How do you get a small protein to hold on to a surface covered in charges? Our target is an HTH deoR-type domain-containing protein from the Parcubacteria group. Its site is mostly helical, with lysines, arginines and acidic residues lying among leucines, valines and tyrosines. Burying a nonpolar group is generally favorable, but taking water away from a charge is costly unless a partner replaces it.

Here is the target: MGGKELVELTNKVYKQTLLFPKKEPLRYKIRETADEILKNVVEWESLNKKDLLFEIEKNLQIIKAFFNVVKWQNWVSYFDILRIELEYDKVRDYYKEQAIEKKPAFAKATAGRKKKVVKKPLNLRKKKILDILKQREKVQVGDIKEIMGRVSKRTIRRDFDDLLKQNLVERLGQSNSTYYVLTNTRTEV

And here is our starting minibinder, 67 residues forming two helices joined by a loop: MSERERRRREQEEEIEELGRRFNRLKRELEKLLKNMSPEERREYLSLLEEMKEEVIELIIEFFRRRQ

Modelled complex:
């Protein structure tokens, strides 16, 4: 879970809190806490300060406590809040793993030594694209842009290129119209 | 105060509050992004701009539907 994906999550928080009562303090406290988490994560990515892991965990605990209150207020869909909470749980799990790896038991002297070359092939964005394709038989880049909103068309094209390389989607179309479909099995060859 | 005037005023207040919050967030993130590559910095700023646009659009749509 990187900082760019956390921008998307922060946006979901902004959108959901718009549905809260205007005089409700949680409307603003949740937005503020989400902003702090994003800043902590971006700072961790840029400066790699080890004490930021503690701040990230602290703020994740705070926002989770707020979501536990919000879920029962009937201001917004319980399931929409639960989905956002689960996304923050994934962030918490990721940064807990980072903190454990940097505990004294594995010696801080090894930090940063490894060649972190591996990029996971299926990030959340690519999984969302595949989910959209499961519901829609075929899509264009513009369709994905409209549905996902936050992602530039350039990024979406790169995601499709990665999915093509992994044989998870196929490119269809002639002339100027390019569509993508799931590599279900045998499309007609 | 008419209902229409109250809704319009509420919309303006929400846009102003989110605008102030967004500008503060952007300024703070820009300080942190100086330590990143220009490409990563541009990607973050592009995402933040898209976020601002979507939230403003949603506010306008939300108040239009609640008339």
């Amino acid at each position: 879970m990187g900082g760019k994906e956390l921008v998307e999550l922060t946006n979901k928080v902004y959108k959901q809190t718009l549905l809260f009562p205007k005089k409700e303090p949680l409307r603003y406290k949740i937005r503020e806490t989400a902003d702090e988490i994003l800043k902590n994560v971006v700072e961790w990515e840029s400066l790699n300060k080890k004490d930021l892991l503690f701040e990230i965990e602290k703020n994740l605990q705070i926002i989770k406590a707020f979501f536990n209150v919000v879920k029962w207020q009937n201001w917004v869909s319980y399931f929409d809040i639960l989905r956002i909470e689960l996304e923050y749980d994934k962030v918490r799990d990721y940064y807990k793993e980072q903190a454990i790896e940097k505990k004294p038991a594995f010696a801080k002297a090894t930090a940063g030594r490894k060649k972190k070359v591996v990029k996971k092939p299926l990030n959340l964005r690519k999984k969302k694209i595949l989910d959209i394709l499961k519901q829609r038989e075929k899509v264009q880049v513009g369709d994905i842009k409209e549905i996902m909103g936050r992602v530039s068309k350039r990024t979406i094209r790169r995601d499709f290129d990665d999915l093509l390389k992994q044989n998870l989607v196929e490119r269809l179309g002639q002339s100027n119209s390019t569509y993508y479909v799931l590599t279900n099995t045998r499309t007609e060859v | 105060m008419s209902e229409r005037e109250r809704r319009r005023r509420e919309q303006e207040e929400e846009i102003e509050e989110l605008g102030r919050r967004f500008n503060r967030l952007k300024r703070e993130l820009e300080k942190l992004l100086k330590n990143m590559s220009p490409e990563e910095r541009r990607e973050y700023l592009s995402l933040l701009e898209e976020m601002k646009e979507e939230v403003i659009e949603l506010i306008i749509e939300f108040f239009r539907r609640r008339q």

Every structure and effect on binding here is a prediction, plausibly a fair guess, but never measured. Each round mutates the best design so far, which we call the incumbent.

## Round 1: Positions 10 and 47

We begin with p.Glu10Gln/p.Leu47Tyr, and predicted affinity decreases sharply. In the incumbent, Glu10 forms a salt bridge with target Lys22, while Leu47 rests against target Lys4 and Val7. The variant cannot be placed reliably on the target. Lost charge or added bulk could be responsible, and we cannot separate them.

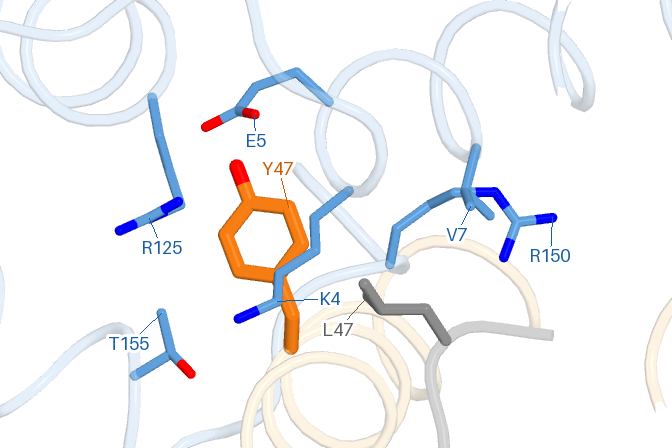
Here p.Leu47Tyr is overlaid on the incumbent's pose near target Lys4, Glu5 and Val7, with the old side chain gray, the new one orange and target residues blue. Each close-up shows one of several predicted models, with close polar atoms joined by dashes; the discussion ignores those that don't recur across predictions.

## Round 2: Positions 21 and 32

With p.Arg21Leu/p.Leu32Gly, we get a large decrease in predicted affinity. On the binder's first helix, Arg21 pairs with target Asp35, and Leu32 lies against target Lys39, Val42 and Glu43. No dependable pose emerges afterward. Either mutation might hurt: leucine cannot form a salt bridge, and glycine gives up packing and tends to loosen helices.

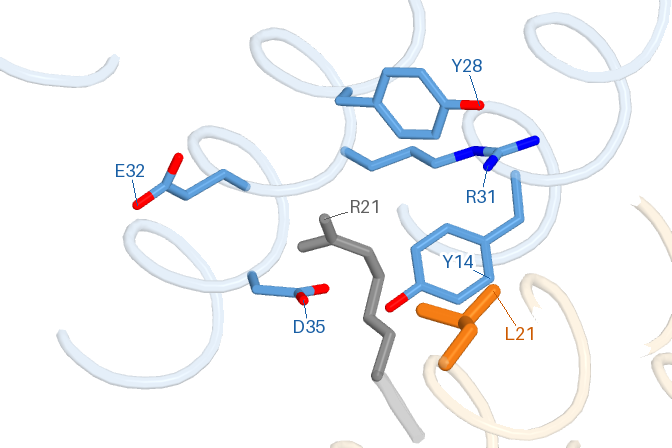
The p.Arg21Leu mutation is overlaid on the incumbent's pose beside target Tyr14, Arg31 and Asp35.

## Round 3: Positions 14 and 51

Next comes p.Glu14Asp/p.Met51Arg, and predicted affinity decreases steeply. Binder Glu14 normally pairs with target Arg27, while binder Met51 sits against target Thr10, Asn11 and Tyr14. The variant's placement is uncertain, so we can only suspect that aspartate falls short of its partner, or that arginine's charge is costly to bury.

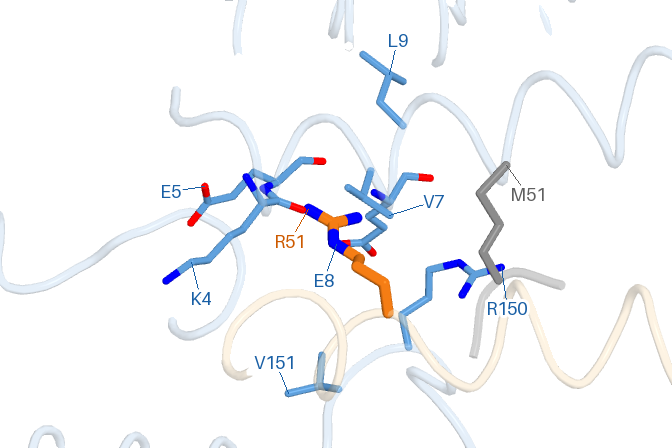
We see p.Met51Arg laid onto the incumbent's pose, with target residues including Lys4, Val7 and Glu8.

## Round 4: Position 35

Now try p.Asn35Pro, in the loop. Predicted affinity increases, and this becomes the incumbent. Asparagine leaned on target Leu47, whereas proline meets target Ser46. Some packing disappears elsewhere, including binder Val55 against target Tyr14, so contacts alone do not explain the gain. Perhaps proline's restricted backbone steadies the turn between the helices.

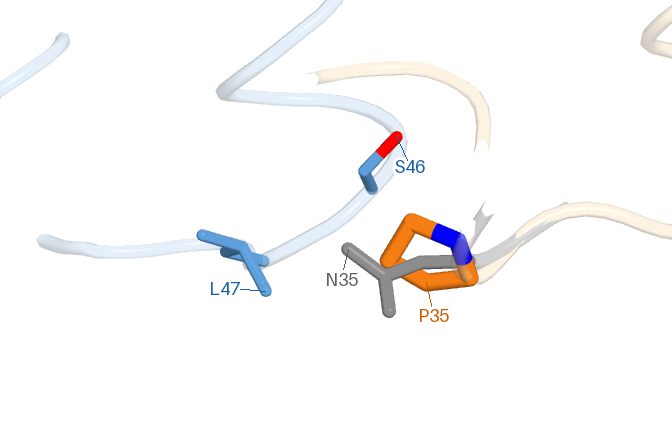
The p.Asn35Pro mutation appears beside target Ser46 and Leu47.

## Round 5: Positions 25 and 47

For p.Leu25Arg/p.Leu47Met, predicted affinity decreases greatly. Binder Leu25 lay against target Asp35 and Lys39. Arginine instead forms a salt bridge to that aspartate and a hydrogen bond to target Tyr14, while binder Met47 keeps leucine's partners. But binder Glu28 loses its salt bridge to target Lys39. The new polar contacts may not repay the disruption around them.

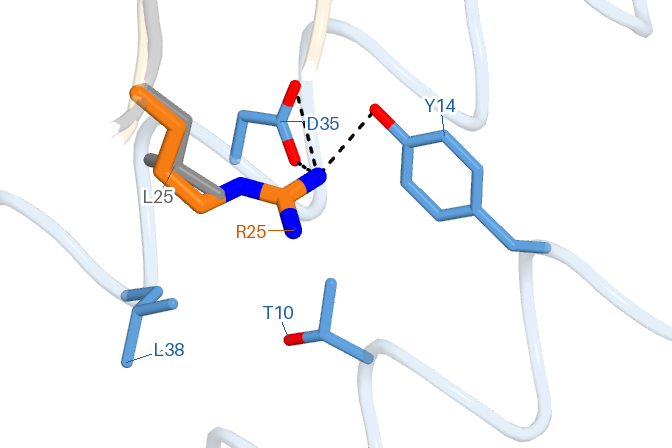
Superimposed binders show p.Leu25Arg among target Thr10, Tyr14, Asp35 and Leu38.

## Round 6: Position 22

What about p.Phe22Leu? Predicted affinity is essentially unchanged, so the incumbent stays. From the first helix, either side chain reaches target Tyr14, which suggests that this contact does not need an aromatic ring on the binder.

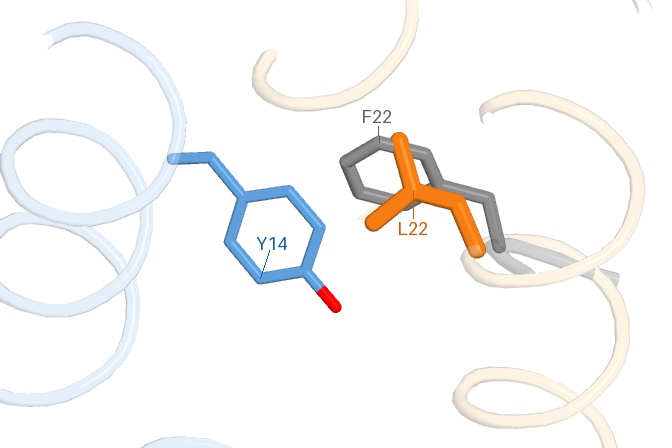
Superimposed binders show p.Phe22Leu next to target Tyr14.

## Round 7: Position 44

On the second helix, p.Tyr44Phe decreases predicted affinity. The ring still nestles against target Gly3, Lys4, Val7 and Val42, but the hydrogen bonds to target Glu45 and the Lys4 backbone are gone. Binder Met36 also loses its packing. Since only a hydroxyl was removed, that group probably helps anchor this region.

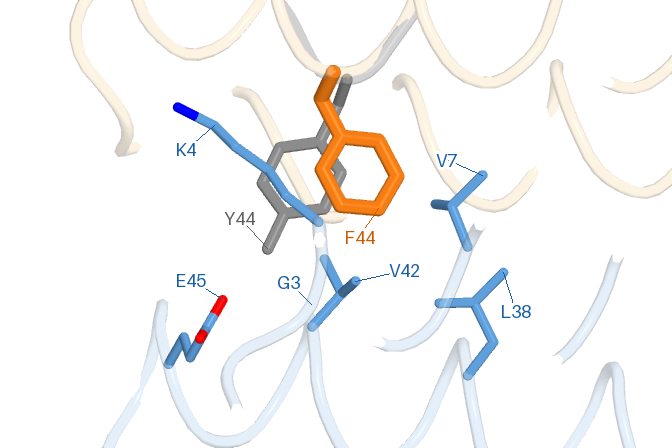
The p.Tyr44Phe mutation is shown with target Lys4, Val7, Val42 and Glu45.

## Round 8: Position 44 again

With p.Tyr44Lys, the decrease in predicted affinity is large, and no trustworthy pose remains. A flexible, charged chain is presumably a poor substitute for a ring seated against valines, and it may also repel target Lys4.

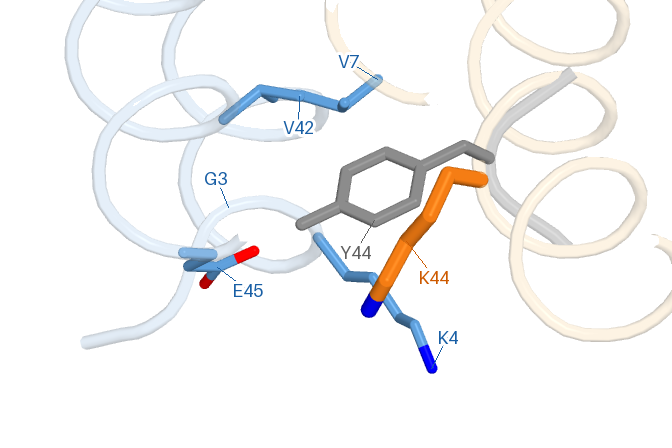
Here p.Tyr44Lys is laid onto the incumbent's pose near target Lys4, Val7, Val42 and Glu45.

## Round 9: Positions 14 and 33

The pair p.Glu14Leu/p.Leu33Met leaves predicted affinity about level and is not kept. Binder position 14 gives up salt bridges to target Lys22 and Arg27, and Met33 only grazes target Val42, where leucine sat firmly. Meanwhile, binder Glu10 picks up a bridge to target Lys22, which may compensate.

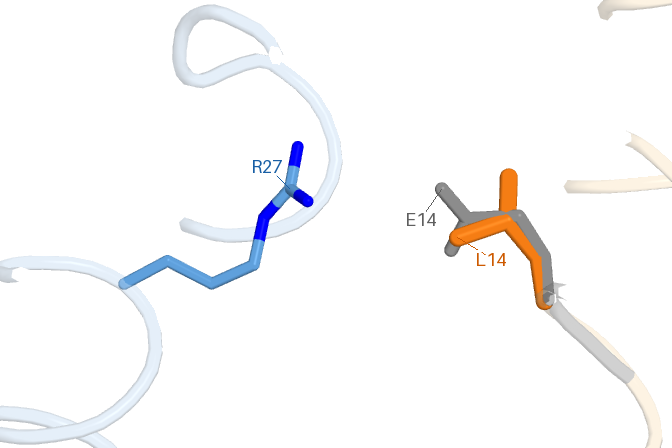
Superimposed binders show p.Glu14Leu near target Arg27.

## Round 10: Position 14

Now take p.Glu14Lys: predicted affinity decreases sharply. The lysine finds no stable partner, the binder shifts, and its Met36 and Leu47 lose contacts. Leucine was tolerated here, alongside another mutation, so repulsion from target Lys22 and Arg27 is a likelier cause than the missing salt bridges alone.

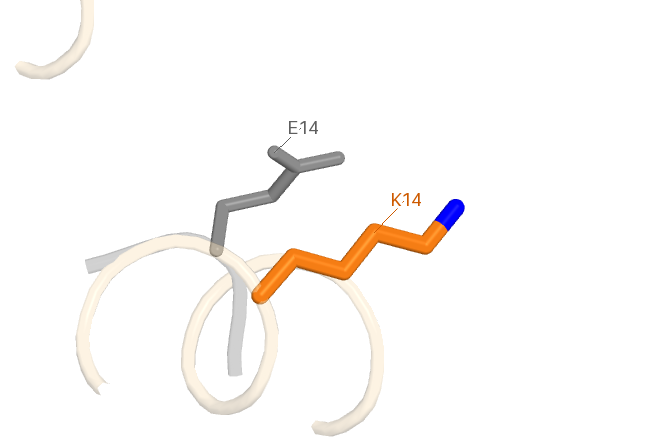
Superimposed binders show p.Glu14Lys, with no target residue near enough to draw.

## Round 11: Positions 28 and 43

After p.Glu28Lys/p.Glu43Ala, predicted affinity decreases greatly. In the incumbent, these glutamates pair with target Lys39 and Lys4, respectively. One charge is now reversed, the other removed, and the binder's position becomes uncertain. Poorer charge matching is a reasonable explanation, though we cannot apportion the blame.

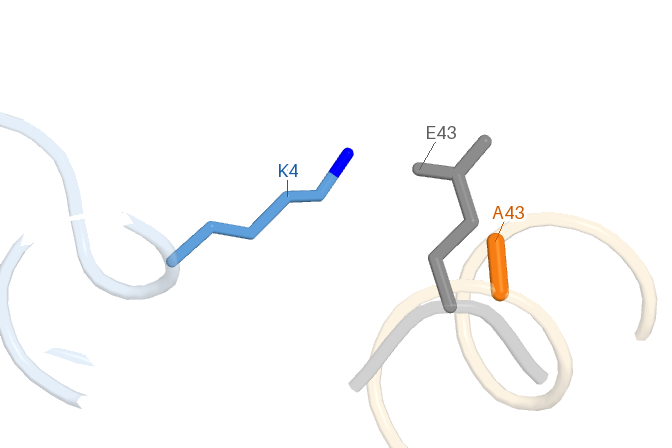
The p.Glu43Ala mutation is overlaid on the incumbent's pose beside target Lys4.

## Round 12: Position 48

With p.Leu48Val, predicted affinity holds steady, and we keep leucine. From the second helix it just brushes target Val7 and Leu38, while valine settles against Val7. That contact apparently adds little.

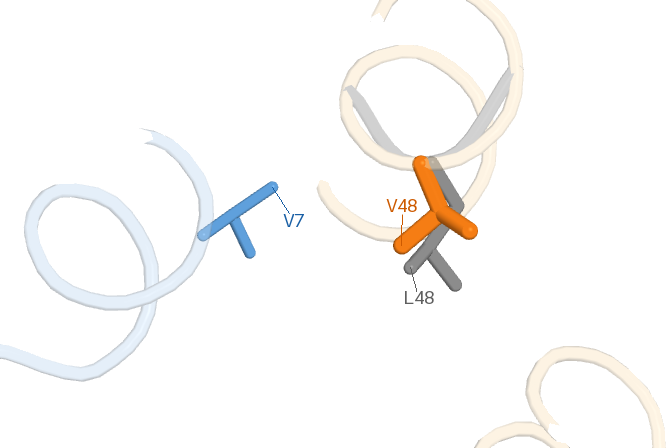
Superimposed binders show p.Leu48Val beside target Val7.

## Round 13: Positions 21 and 36

Next is p.Arg21Trp/p.Met36His. Predicted affinity increases, and both mutations join Pro35 in the incumbent. Trp21 gives up arginine's salt bridge to target Asp35, but keeps target Tyr14 and Arg31 and extends to Tyr28 and Glu32. Binder Glu17 gains a hydrogen bond to target Tyr28. In the loop, His36 only skims target Glu45 and Ser46, where methionine packed. The broad indole ring is the tempting explanation, but neither mutation is tested alone.

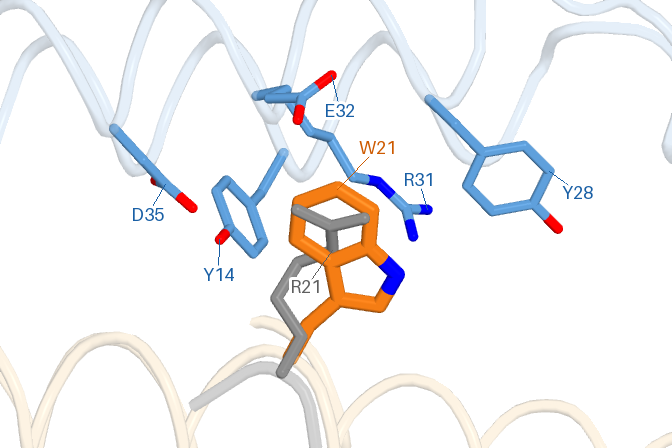
The p.Arg21Trp mutation appears among target Tyr14, Tyr28, Arg31, Glu32 and Asp35.

## Round 14: Position 32

Making p.Leu32Val has little effect on predicted affinity, so the incumbent stands. Valine retains contact with target Lys39 and Glu43 and adds Val42, while binder Leu47 slips away from target Val7. Such gains and losses may simply cancel.

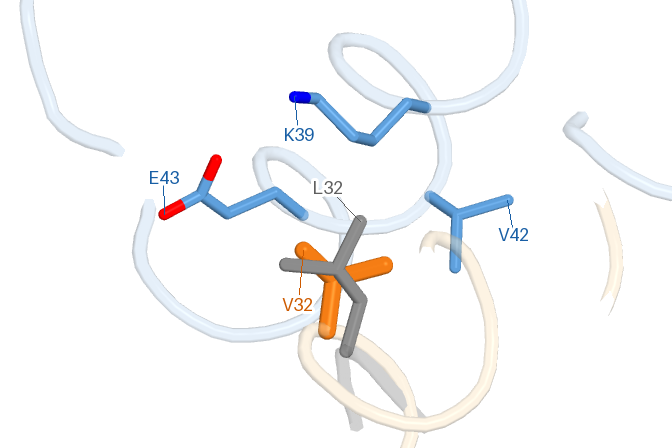
Here p.Leu32Val is shown with target Lys39, Val42 and Glu43.

## Round 15: Positions 44 and 55

For p.Tyr44His/p.Val55Met, predicted affinity decreases. Histidine keeps a hydrogen bond to the target's Lys4 backbone but loses target Val7, Val42 and Glu45. Binder Met55 reaches target Tyr14 and Lys15 as well as Leu18, while binder Leu58 loses its contact with that leucine. Earlier rounds make the missing tyrosine a suspect, although methionine may contribute.

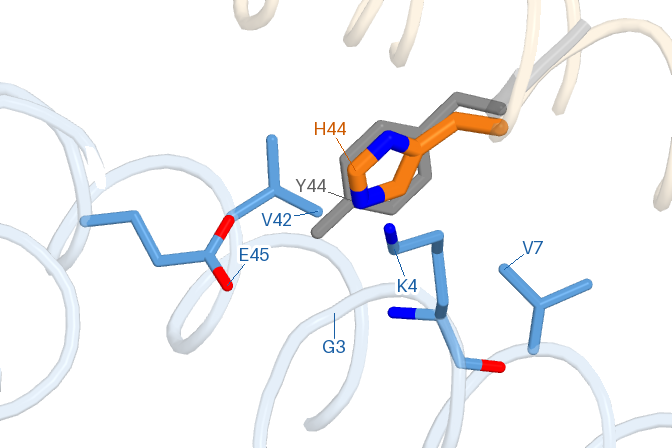
The p.Tyr44His mutation is shown with target Gly3, Lys4, Val7, Val42 and Glu45.

## What this target wants

The best design carries p.Arg21Trp/p.Asn35Pro/p.Met36His, with a confidently modelled interface and a large increase in predicted affinity over the start.

Here is its sequence: MSERERRRREQEEEIEELGRWFNRLKRELEKLLKPHSPEERREYLSLLEEMKEEVIELIIEFFRRRQ

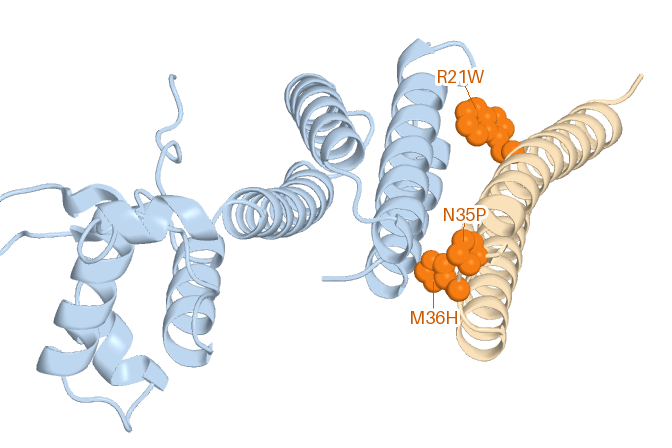
The whole final complex has the target in pale blue, the binder in pale orange and the side chains that differ from the start as orange spheres.

So what do the predictions favor? They favor tyrosine at binder position 44, where it combines ring packing with hydrogen bonds, and proline at loop position 35. They also favor tryptophan at 21, spread across target Tyr14, Tyr28 and Arg31, at least when accompanied by histidine at 36.

Nonpolar binder residues at 25, 29, 32, 47 and 51 supply packing, and those at 55, 58, 59 and 62 cover target Leu18. Binder glutamates at 14, 17, 28, 40, 43 and 54 meet the target's lysines and arginines. Most of these roles rest on modelled contacts or paired mutations, so hold them loosely. Positions 22, 32 and 48 each tolerate a somewhat smaller nonpolar side chain.

As for what to avoid, the predictions argue most directly against lysine at binder positions 14 and 44, and against removing the Tyr44 hydroxyl. With less certainty, they also disfavor new positive charges at 25, 28 and 51, even where a fresh salt bridge can form.